# A Nanobody on the D-Alanine Carrier Protein: Reading an Interface One Substitution at a Time

The surface our binder covered was a helical face with a greasy centre and an acidic rim, plus a short loop alongside. It belongs to D-alanine--poly(phosphoribitol) ligase subunit 2, the small bacterial carrier protein that ferries D-alanine toward teichoic acids. The binder was a nanobody, a single antibody domain that reaches its target mostly through three loops, CDR1, CDR2 and CDR3. Both chains are numbered sequentially from their first residue.

Target sequence: MKERILLVFKRTFELETVDESISQKNCDKWDSMNHLNLIVEFETEFEITIEPEEMGIMKDFKTIETIISRKL

Starting binder sequence: QVQLQESGGGLVQAGGSLRLSCAASEHIDRGKIAGWFRQAPGKEREFVAAIHVKWGVAYYADSVKGRFTISRDNAKRTQYLQMSSLKPEDTAVYYCAAKVAVTRGGSPRNFNYWGQGTQVTVSS

The predicted pose of the binder on its target:
């Protein structure tokens, strides 16, 4: 699971390297447009639905991993 | 062949309002995000607003937040940009766009469908 999450970050943000420390605060690529792109790419990758309440708090790797895990 | 067509552009005085519309010629299969971008002469195309098609959650560029509102009528396959408190700096060609779910071969940042653009000119 973690490896798939990192790959979504890499392709969505067009970054060569990403690790589990990535967050909205430390990543300049993580703007409003890319936040929405990231949500949609996670929904597609994992075949899940992300609720509006969850979209607002998905701002770091750990929270994203937790939310995705609950929906599998 | 899906075509996006903008309408509603024109000349407006500073402080005024304008509503842009964008209609799709047919249903966009797996459309996930509807968006608006703009490009002023000599500048790069910039993001203005986007909306999650299913949930209607919207995101805005900082420069338009609080003044512009994106919305979508899924039944009519139409997205709107309501622009208020317009400034001369908002002068640009406005493009509507749509993103479908793409995981292979495409760039996740690129929108898949684009309109031809409509001119908005804000006079002082």
């Amino acid at each position: 699971m973690k490896e798939r999450i990192l790959l979504v970050f890499k392709r969505t943000f067009e970054l060569e390297t990403v690790d589990e420390s990535i967050s909205q605060k430390n990543c300049d690529k993580w703007d409003s447009m890319n936040h929405l792109n990231l949500i949609v790419e996670f929904e597609t990758e994992f075949e899940i639905t992300i609720e509006p309440e969850e979209m607002g708090i998905m701002k770091d790797f750990k929270t994203i991993e937790t939310i995705i895990s609950r929906k599998l | 062949q899906v075509q996006l067509q903008e309408s509603g552009g024109g000349l407006v005085q500073a402080g005024g309002s304008l509503r842009l519309s964008c209609a799709a010629s047919e249903h966009i299969d797996r459309g996930k995000i509807a968006g608006w971008f703009r490009q002023a002469p000599g500048k790069e195309r910039e993001f203005v607003a986007a909306i999650h098609v299913k949930w209607g959650v919207a995101y805005y560029a900082d420069s338009v937040k609080g003044r512009f509102t994106i919305s979508r009528d899924n039944a009519k396959r139409t997205q709107y940009l309501q622009m208020s408190s317009l400034k001369p700096e908002d002068t640009a060609v406005y493009y509507c766009a749509a993103k479908v779910a793409v995981t292979r071969g495409g760039s996740p940042r690129n929108f898949n469908y684009w309109g031809q653009g409509t001119q908005v000119t804000v006079s002082s």

On the target, M33, L36, V40 and M55 supplied most of the grease, E41 and E43 the nearby acid, and T49 to P52 the loop and its edge. On the binder, I33 in CDR1 sat against L36, N37 and V40. H52, W55 and Y59 in CDR2 covered L36, M55 and the loop. K99 in CDR3 paired with E41, while F37 and F47 from the framework, along with F111 from CDR3, leaned on M33.

All structures and outcomes here were computed, not measured: each effect rests on how a structure prediction model rated the interface. In each round we compared a variant with the running best, which at first was the starting binder.

## Round 1: H52→I and P108→Y

We began with two substitutions, H52→I in CDR2 and P108→Y in CDR3. H52 had touched the target's L36 and M55 and hydrogen-bonded to E43; P108 made only slight contact with E41.

Scored against the target, the variant showed a predicted loss in affinity, so the starting binder remained the running best. The model could not place either new side chain dependably. Isoleucine cannot hydrogen-bond through its side chain, so losing the link to E43 may have contributed, but the paired tyrosine keeps us from assigning blame.

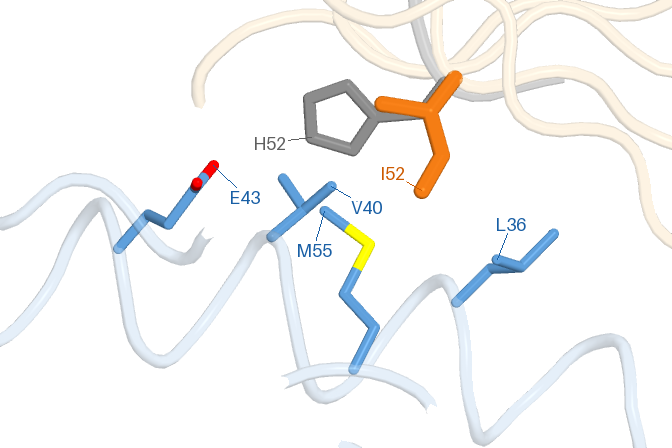
Close-up of H52→I, with the old side chain in gray, the new one in orange and the target's L36, V40, E43 and M55 in blue. Dashes in these pictures mark polar contacts in a single prediction; some don't hold up in repeat predictions, and the text doesn't count them.

## Round 2: I33→Y and W55→I

Next came I33→Y in CDR1 and W55→I in CDR2. I33 had rested on L36, N37 and V40 of the target. W55 had covered T49, E51, P52 and M55, and its side chain hydrogen-bonded to the backbone of I50.

Following this pair, the target was predicted to be bound far worse than by the running best, which was kept. Again there was no trustworthy placement for either residue. Tyrosine is bulkier and more polar than isoleucine, perhaps a poor match for the greasy patch at L36 and V40, though the two changes cannot be separated.

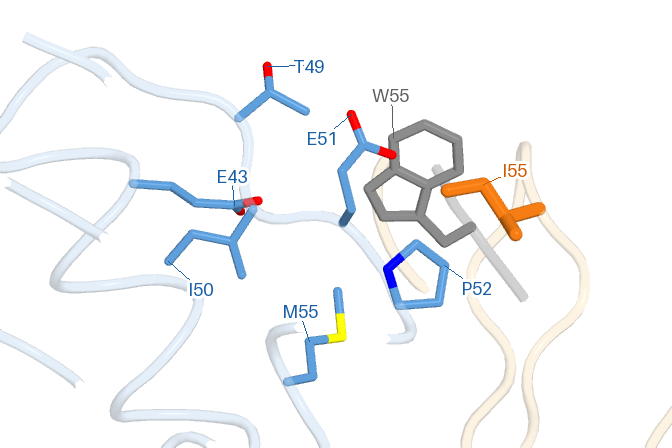
Close-up of W55→I, with the target's E43, T49, I50, E51, P52 and M55 drawn.

## Round 3: W55→N

The same CDR2 position came up alone, as W55→N. The tryptophan still had its broad contact with T49, E51, P52 and M55, and its hydrogen bond to the backbone of I50.

Under W55→N, predicted binding to the target was better, and the variant became the running best. N55 touched only P52. Elsewhere, Y59 picked up M55 while F37 let go of M33. Fewer contacts do not explain a gain; possibly a small polar side chain suits this loop edge better than a large aromatic one.

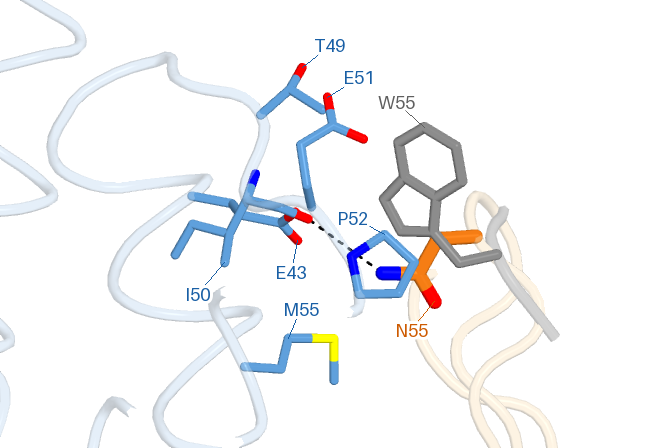
Close-up of W55→N, with the target's E43, T49, I50, E51, P52 and M55 drawn.

## Round 4: Y59→F

We moved along CDR2 to Y59→F. In the running best, Y59 lay against S32, H35, L36 and M55 of the target.

For this change to the binder, the expected outcome for binding was a decline, and it was set aside. F59 kept H35, L36 and M55 but lost S32. The two residues differ only by a hydroxyl group, yet the contacts alone do not show why its removal should matter.

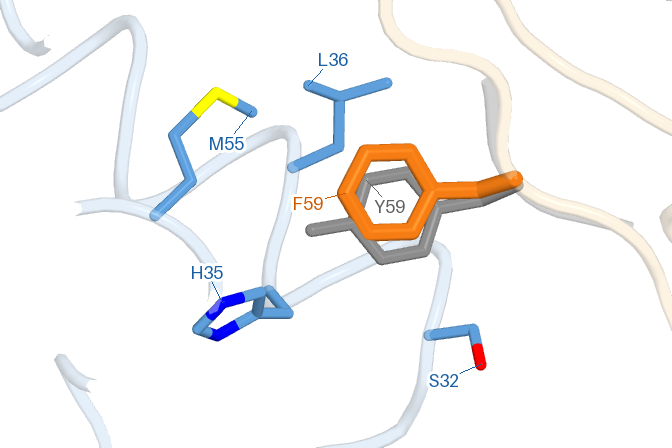
Close-up of Y59→F, with the target's S32, H35, L36 and M55 drawn.

## Round 5: Y59→V

The position stayed the same and the substitution was Y59→V, replacing a large aromatic that touched S32, H35, L36 and M55.

Scored against the target, the valine variant showed essentially no predicted change in affinity, and the running best was retained. V59 reached only S32. It lacks the tyrosine hydroxyl too, so that group cannot be a strict requirement, and the contacts leave the tie unexplained.

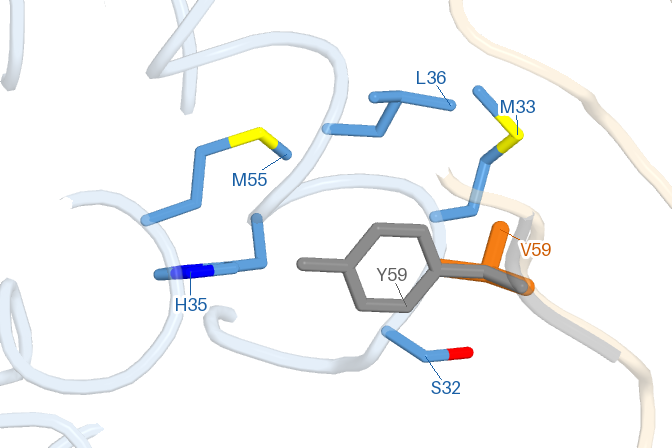
Close-up of Y59→V, with the target's S32, M33, H35, L36 and M55 drawn.

## Round 6: Y59→R

Now the substitution was Y59→R, a long, positively charged side chain in place of the tyrosine that spanned S32, H35, L36 and M55.

Following Y59→R, the target was predicted to be bound worse than by the running best, which stood. R59 met S32 and nothing else. V59 had the same single contact without the penalty, so the likelier problem is a charge placed beside greasy L36 and M55.

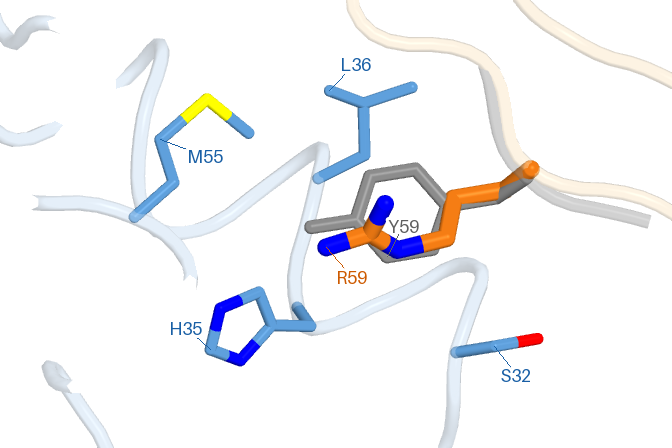
Close-up of Y59→R, with the target's S32, H35, L36 and M55 drawn.

## Round 7: I33→L and Y59→H

Two substitutions arrived together, I33→L in CDR1 and Y59→H in CDR2. I33 touched L36, N37 and V40; Y59 touched S32, H35, L36 and M55.

Under this pair, predicted binding to the target was worse, and it was not carried forward. L33 held all three of its neighbours. H59 hydrogen-bonded to S32, both to its side chain and to its backbone, but missed M55. F37 regained M33, while H52 lost L36. The pair alone could not tell us which change carried the cost.

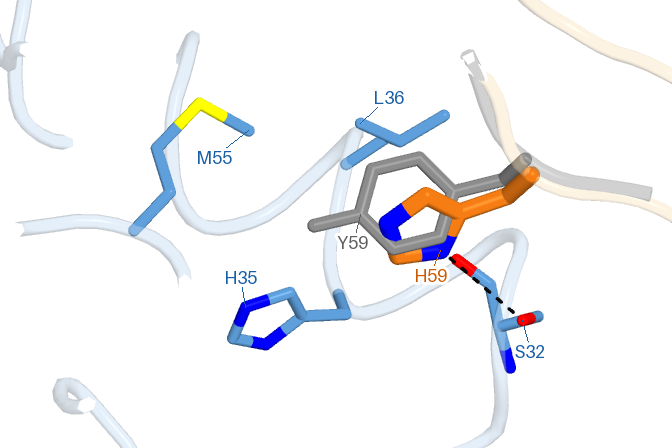
Close-up of Y59→H, with the target's S32, H35, L36 and M55 drawn.

## Round 8: I33→L

Here I33→L was tried by itself, against the same target neighbours, L36, N37 and V40.

For this change, the expected outcome for binding was close to no change, and the running best was kept. L33 touched L36 and V40. F37 gained M33 and K99 gained V40, but H52 lost L36, Y59 lost M55 and F111 lost M33. Leucine and isoleucine are similar in size and greasiness, which probably explains the near tie.

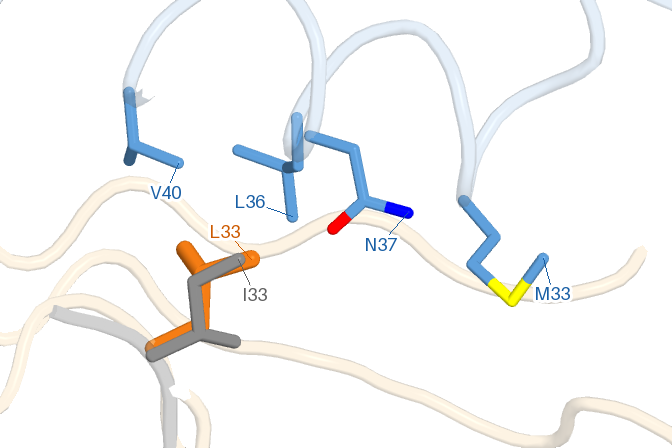
Close-up of I33→L, with the target's M33, L36, N37 and V40 drawn.

## Round 9: Y59→H

The other half followed alone: Y59→H, again replacing the tyrosine on S32, H35, L36 and M55.

Scored against the target, the variant showed a large predicted loss in affinity, and it was dropped. H59 hydrogen-bonded to S32 and stayed on S32, H35 and L36, without M55. The new hydrogen bond evidently did not compensate. Histidine is more polar than tyrosine, perhaps a handicap beside L36, but the contacts do not account for so large a drop.

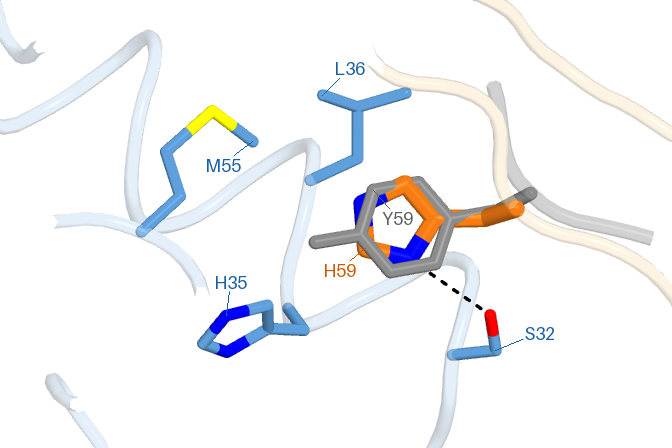
Close-up of Y59→H, with the target's S32, H35, L36 and M55 drawn.

## Round 10: S107→T

We turned to CDR3 with S107→T. S107 sat at the fringe, only grazing the target's E14.

Following S107→T, the target was predicted to be bound about as well as by the running best, which was retained. T107 had no lasting contact with the target. Both residues are small and carry a hydroxyl, so a muted effect at the fringe is unsurprising.

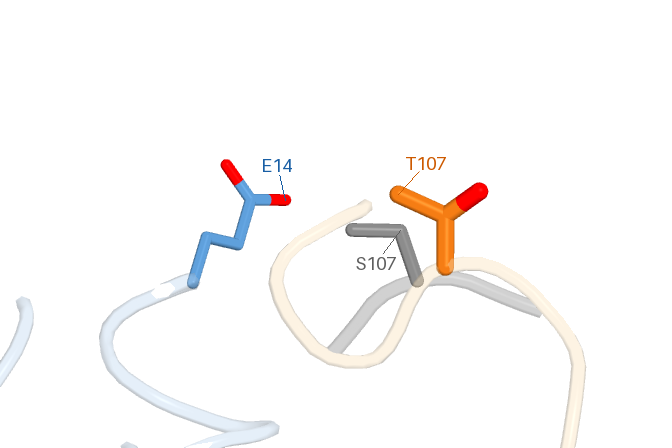
Close-up of S107→T, with the target's E14 drawn.

## Round 11: K99→Y and A101→L

This CDR3 pair was K99→Y and A101→L. K99 touched N37 and formed a salt bridge with E41; A101 just met T44.

Under the pair, predicted binding to the target was worse, and the running best stayed. Y99 touched N37 and V40 and hydrogen-bonded to E41, L101 reached E41 and T44, and F37 regained M33. Tyrosine lacks lysine's positive charge, a plausible loss opposite acidic E41, though the two changes were made together.

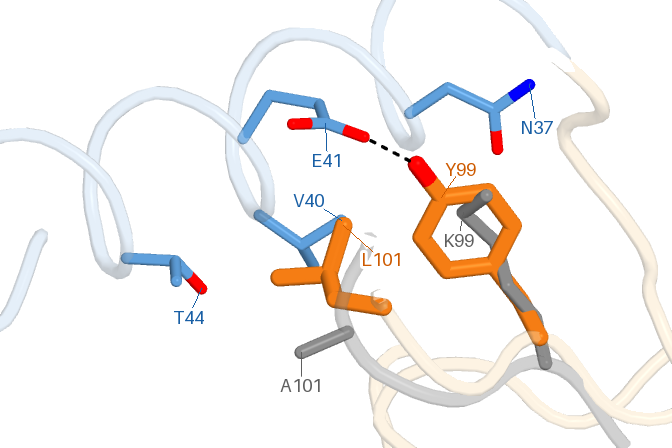
Close-up of K99→Y and A101→L, with the target's N37, V40, E41 and T44 drawn.

## Round 12: R30→L and Y59→F

R30→L in CDR1 was joined to Y59→F in CDR2. R30 had no stable contact with the target; Y59 still covered S32, H35, L36 and M55.

For this pair, the expected outcome for binding was a decline, and neither change was adopted. L30 also found no stable partner. F59 kept all four of tyrosine's neighbours, and F37 gained M33. The contacts therefore do not explain the decline, although Y59→F alone had also been predicted to weaken binding.

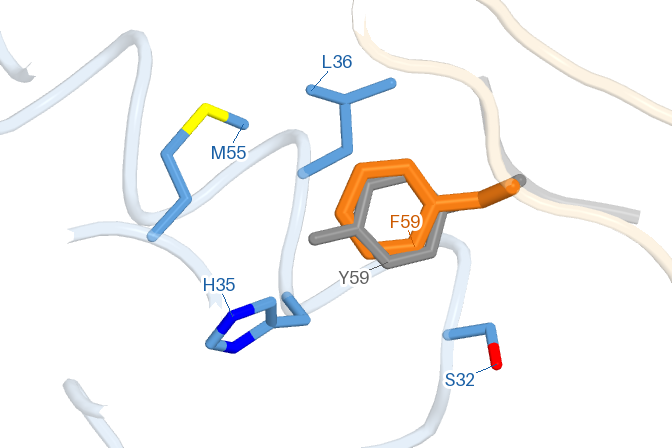
Close-up of Y59→F, with the target's S32, H35, L36 and M55 drawn.

## Round 13: N55→H and P108→I

The next pair was N55→H in CDR2 and P108→I in CDR3. N55 rested on P52, and P108, in the running best, on R11.

Scored against the target, the pair showed a large predicted loss in affinity and was rejected. H55 touched P52 and M55 and hydrogen-bonded to the backbone of I50. I108 held no stable contact, Y59 lost M55, and F37 gained M33. Histidine's larger ring may suit this spot less than asparagine, but P108→I may share the cost.

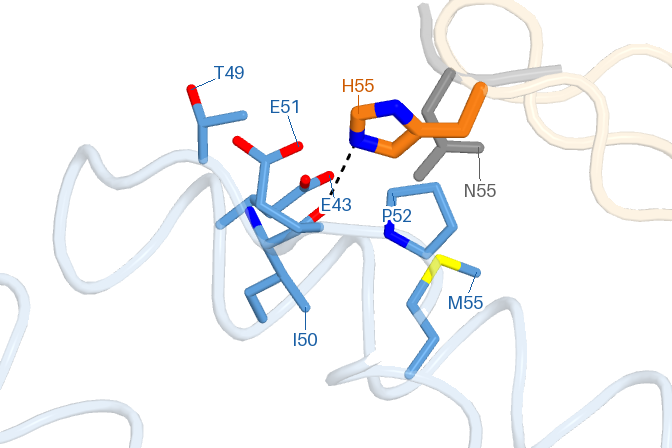
Close-up of N55→H, with the target's E43, T49, I50, E51, P52 and M55 drawn.

## Round 14: N55→Y

N55→Y put a large aromatic back where asparagine had touched only P52.

Following N55→Y, the target was predicted to be bound far worse than by the running best, which remained in place. Y55 covered T49, E51, P52 and M55 and hydrogen-bonded to E51, while Y59 lost M55. More contact again came without a benefit, consistent with bulk being unwelcome here.

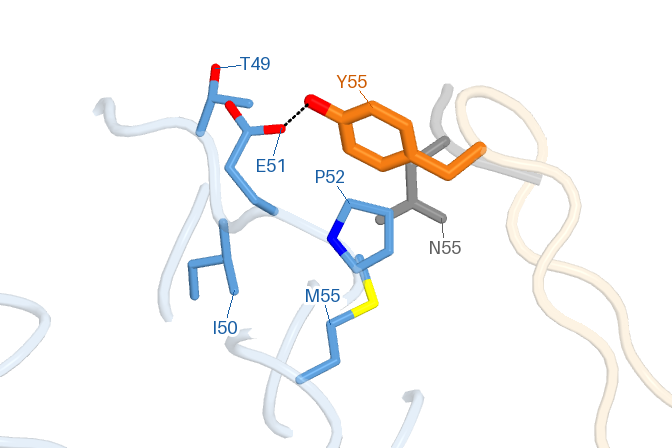
Close-up of N55→Y, with the target's T49, I50, E51, P52 and M55 drawn.

## Round 15: A50→S and K99→S

A50→S in CDR2 was paired with K99→S in CDR3. A50 lay on M33, and K99 touched N37 and bridged to E41.

Under the pair, predicted binding to the target was far worse, and it was discarded. Neither serine could be placed reliably. Serine cannot supply lysine's charge to E41, which may be part of the reason, but A50→S may also have contributed.

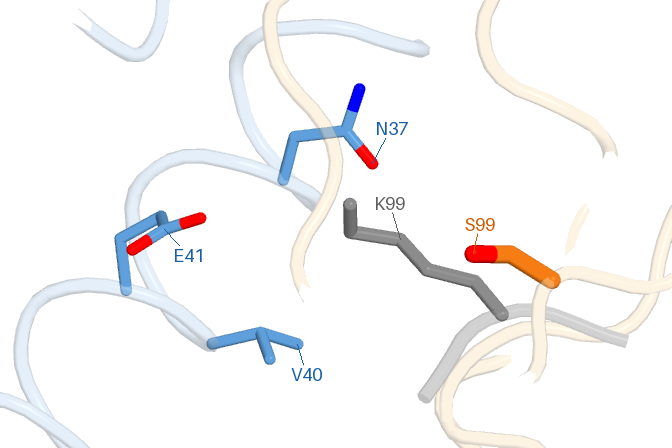
Close-up of K99→S, with the target's N37, V40 and E41 drawn.

## Round 16: N55→P

Position 55 returned with N55→P, replacing the asparagine on P52.

For this change, the expected outcome for binding was a steep decline, and asparagine stayed. The model offered no secure position for P55. Proline is compact but rigid and nonpolar, so small size alone was apparently not enough.

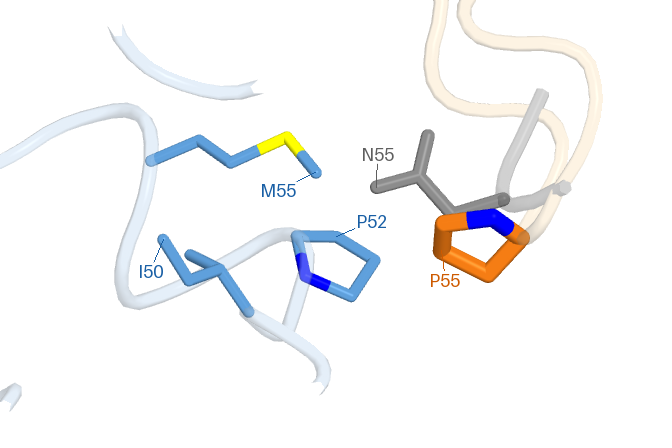
Close-up of N55→P, with the target's I50, P52 and M55 drawn.

## Round 17: I33→A and K99→A

I33→A in CDR1 came with K99→A in CDR3. I33 covered L36, N37 and V40; K99 touched N37 and bridged to E41.

Scored against the target, this variant showed a large predicted loss in affinity, and the running best was kept. Neither alanine had a dependable placement. Together they removed greasy bulk and a positive charge, a likely reason for the drop, though their shares are unknown.

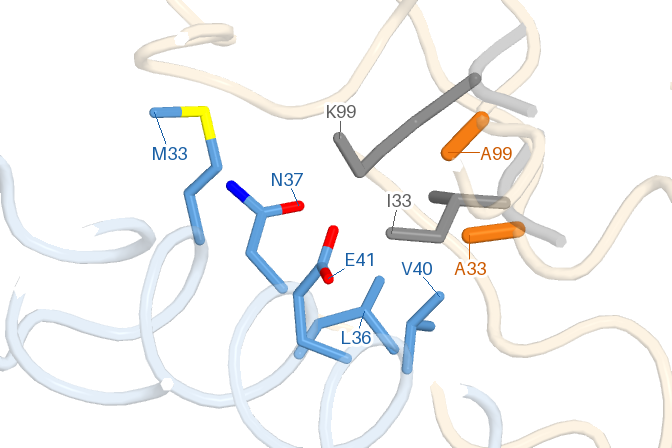
Close-up of I33→A and K99→A, with the target's M33, L36, N37, V40 and E41 drawn.

## Round 18: A101→L

A101→L was now tested without a partner. A101 made only marginal contact with T44.

Following A101→L, the target was predicted to be bound better than by the running best, and the variant took its place. L101 still only skimmed T44, so the contacts do not explain the gain. It does suggest that K99→Y was the costly half of the earlier pair.

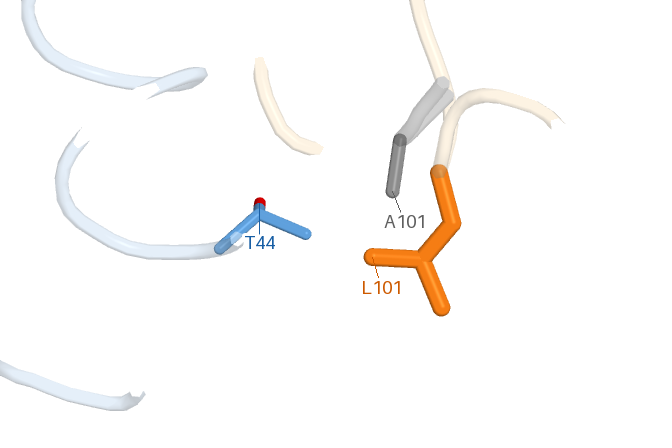
Close-up of A101→L, with the target's T44 drawn.

## Round 19: I51→V and F111→D

I51→V in CDR2 was combined with F111→D in CDR3. I51 made slight contact with L36, and F111 lay on M33.

Under the pair, predicted binding to the target was better, and it became the running best. V51 still brushed L36, while D111 had no stable contact. Neighbouring N110 gained hydrogen bonds to E41 and T44, which may have helped, but neither substitution can claim the credit.

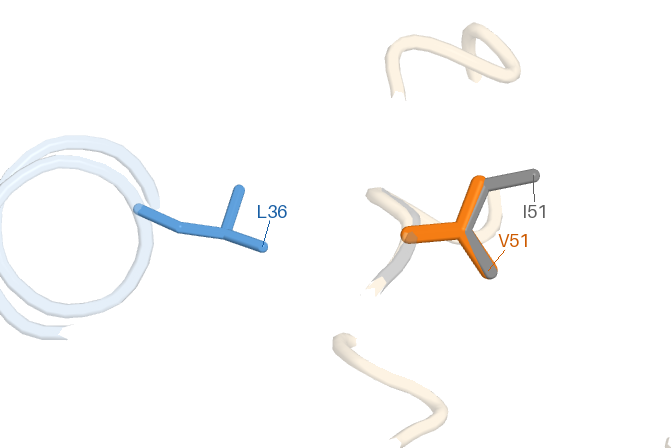
Close-up of I51→V, with the target's L36 drawn.

## The overall best design

That variant was the best overall, carrying W55→N, A101→L, I51→V and F111→D. Its binding was predicted to be far better than the starting binder's.

Final binder sequence: QVQLQESGGGLVQAGGSLRLSCAASEHIDRGKIAGWFRQAPGKEREFVAAVHVKNGVAYYADSVKGRFTISRDNAKRTQYLQMSSLKPEDTAVYYCAAKVLVTRGGSPRNDNYWGQGTQVTVSS

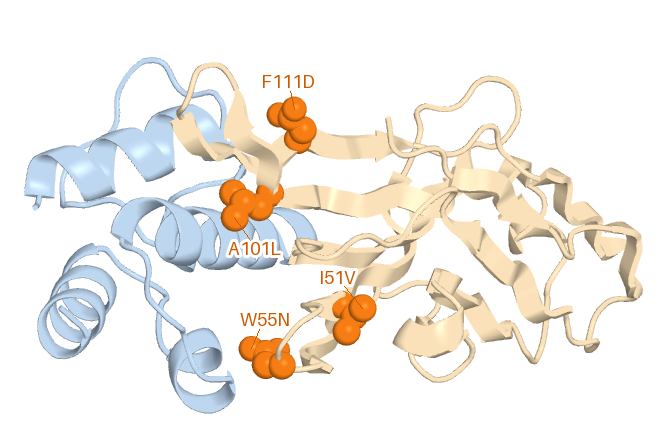
The whole final complex, with the target in pale blue, the binder in pale orange and the side chains that differ from the start as orange spheres.

## What this target wants from a binder

The predictions favored a greasy centre. Position 33 accepted isoleucine or leucine against L36 and V40; tyrosine and alanine appeared only in pairs that fared far worse. F37, F47 and A50 met M33 in the final model. The two phenylalanines were never varied, and A50→S was tried only alongside K99→S.

Position 59 favored tyrosine, with valine about equal. Phenylalanine, arginine and histidine were each predicted to be worse, so greasiness alone is not the rule there. At 55, beside P52, asparagine stood out: tryptophan, tyrosine and proline all did worse, as did the pairs containing isoleucine or histidine. Filling that spot with bulk is best avoided, even when it adds contacts.

Toward the acidic rim, the predictions favored keeping H52 near E43, though H52→I was tested only with a partner. Lysine at 99 looked worth keeping while it bridged to E41, but every replacement came in a pair, and the final model no longer showed that bridge among its main contacts. There, N110 hydrogen-bonded to E41 and T44 instead. Leucine at 101 was favored for reasons the contacts do not reveal, and aspartate at 111 was supported only together with valine at 51.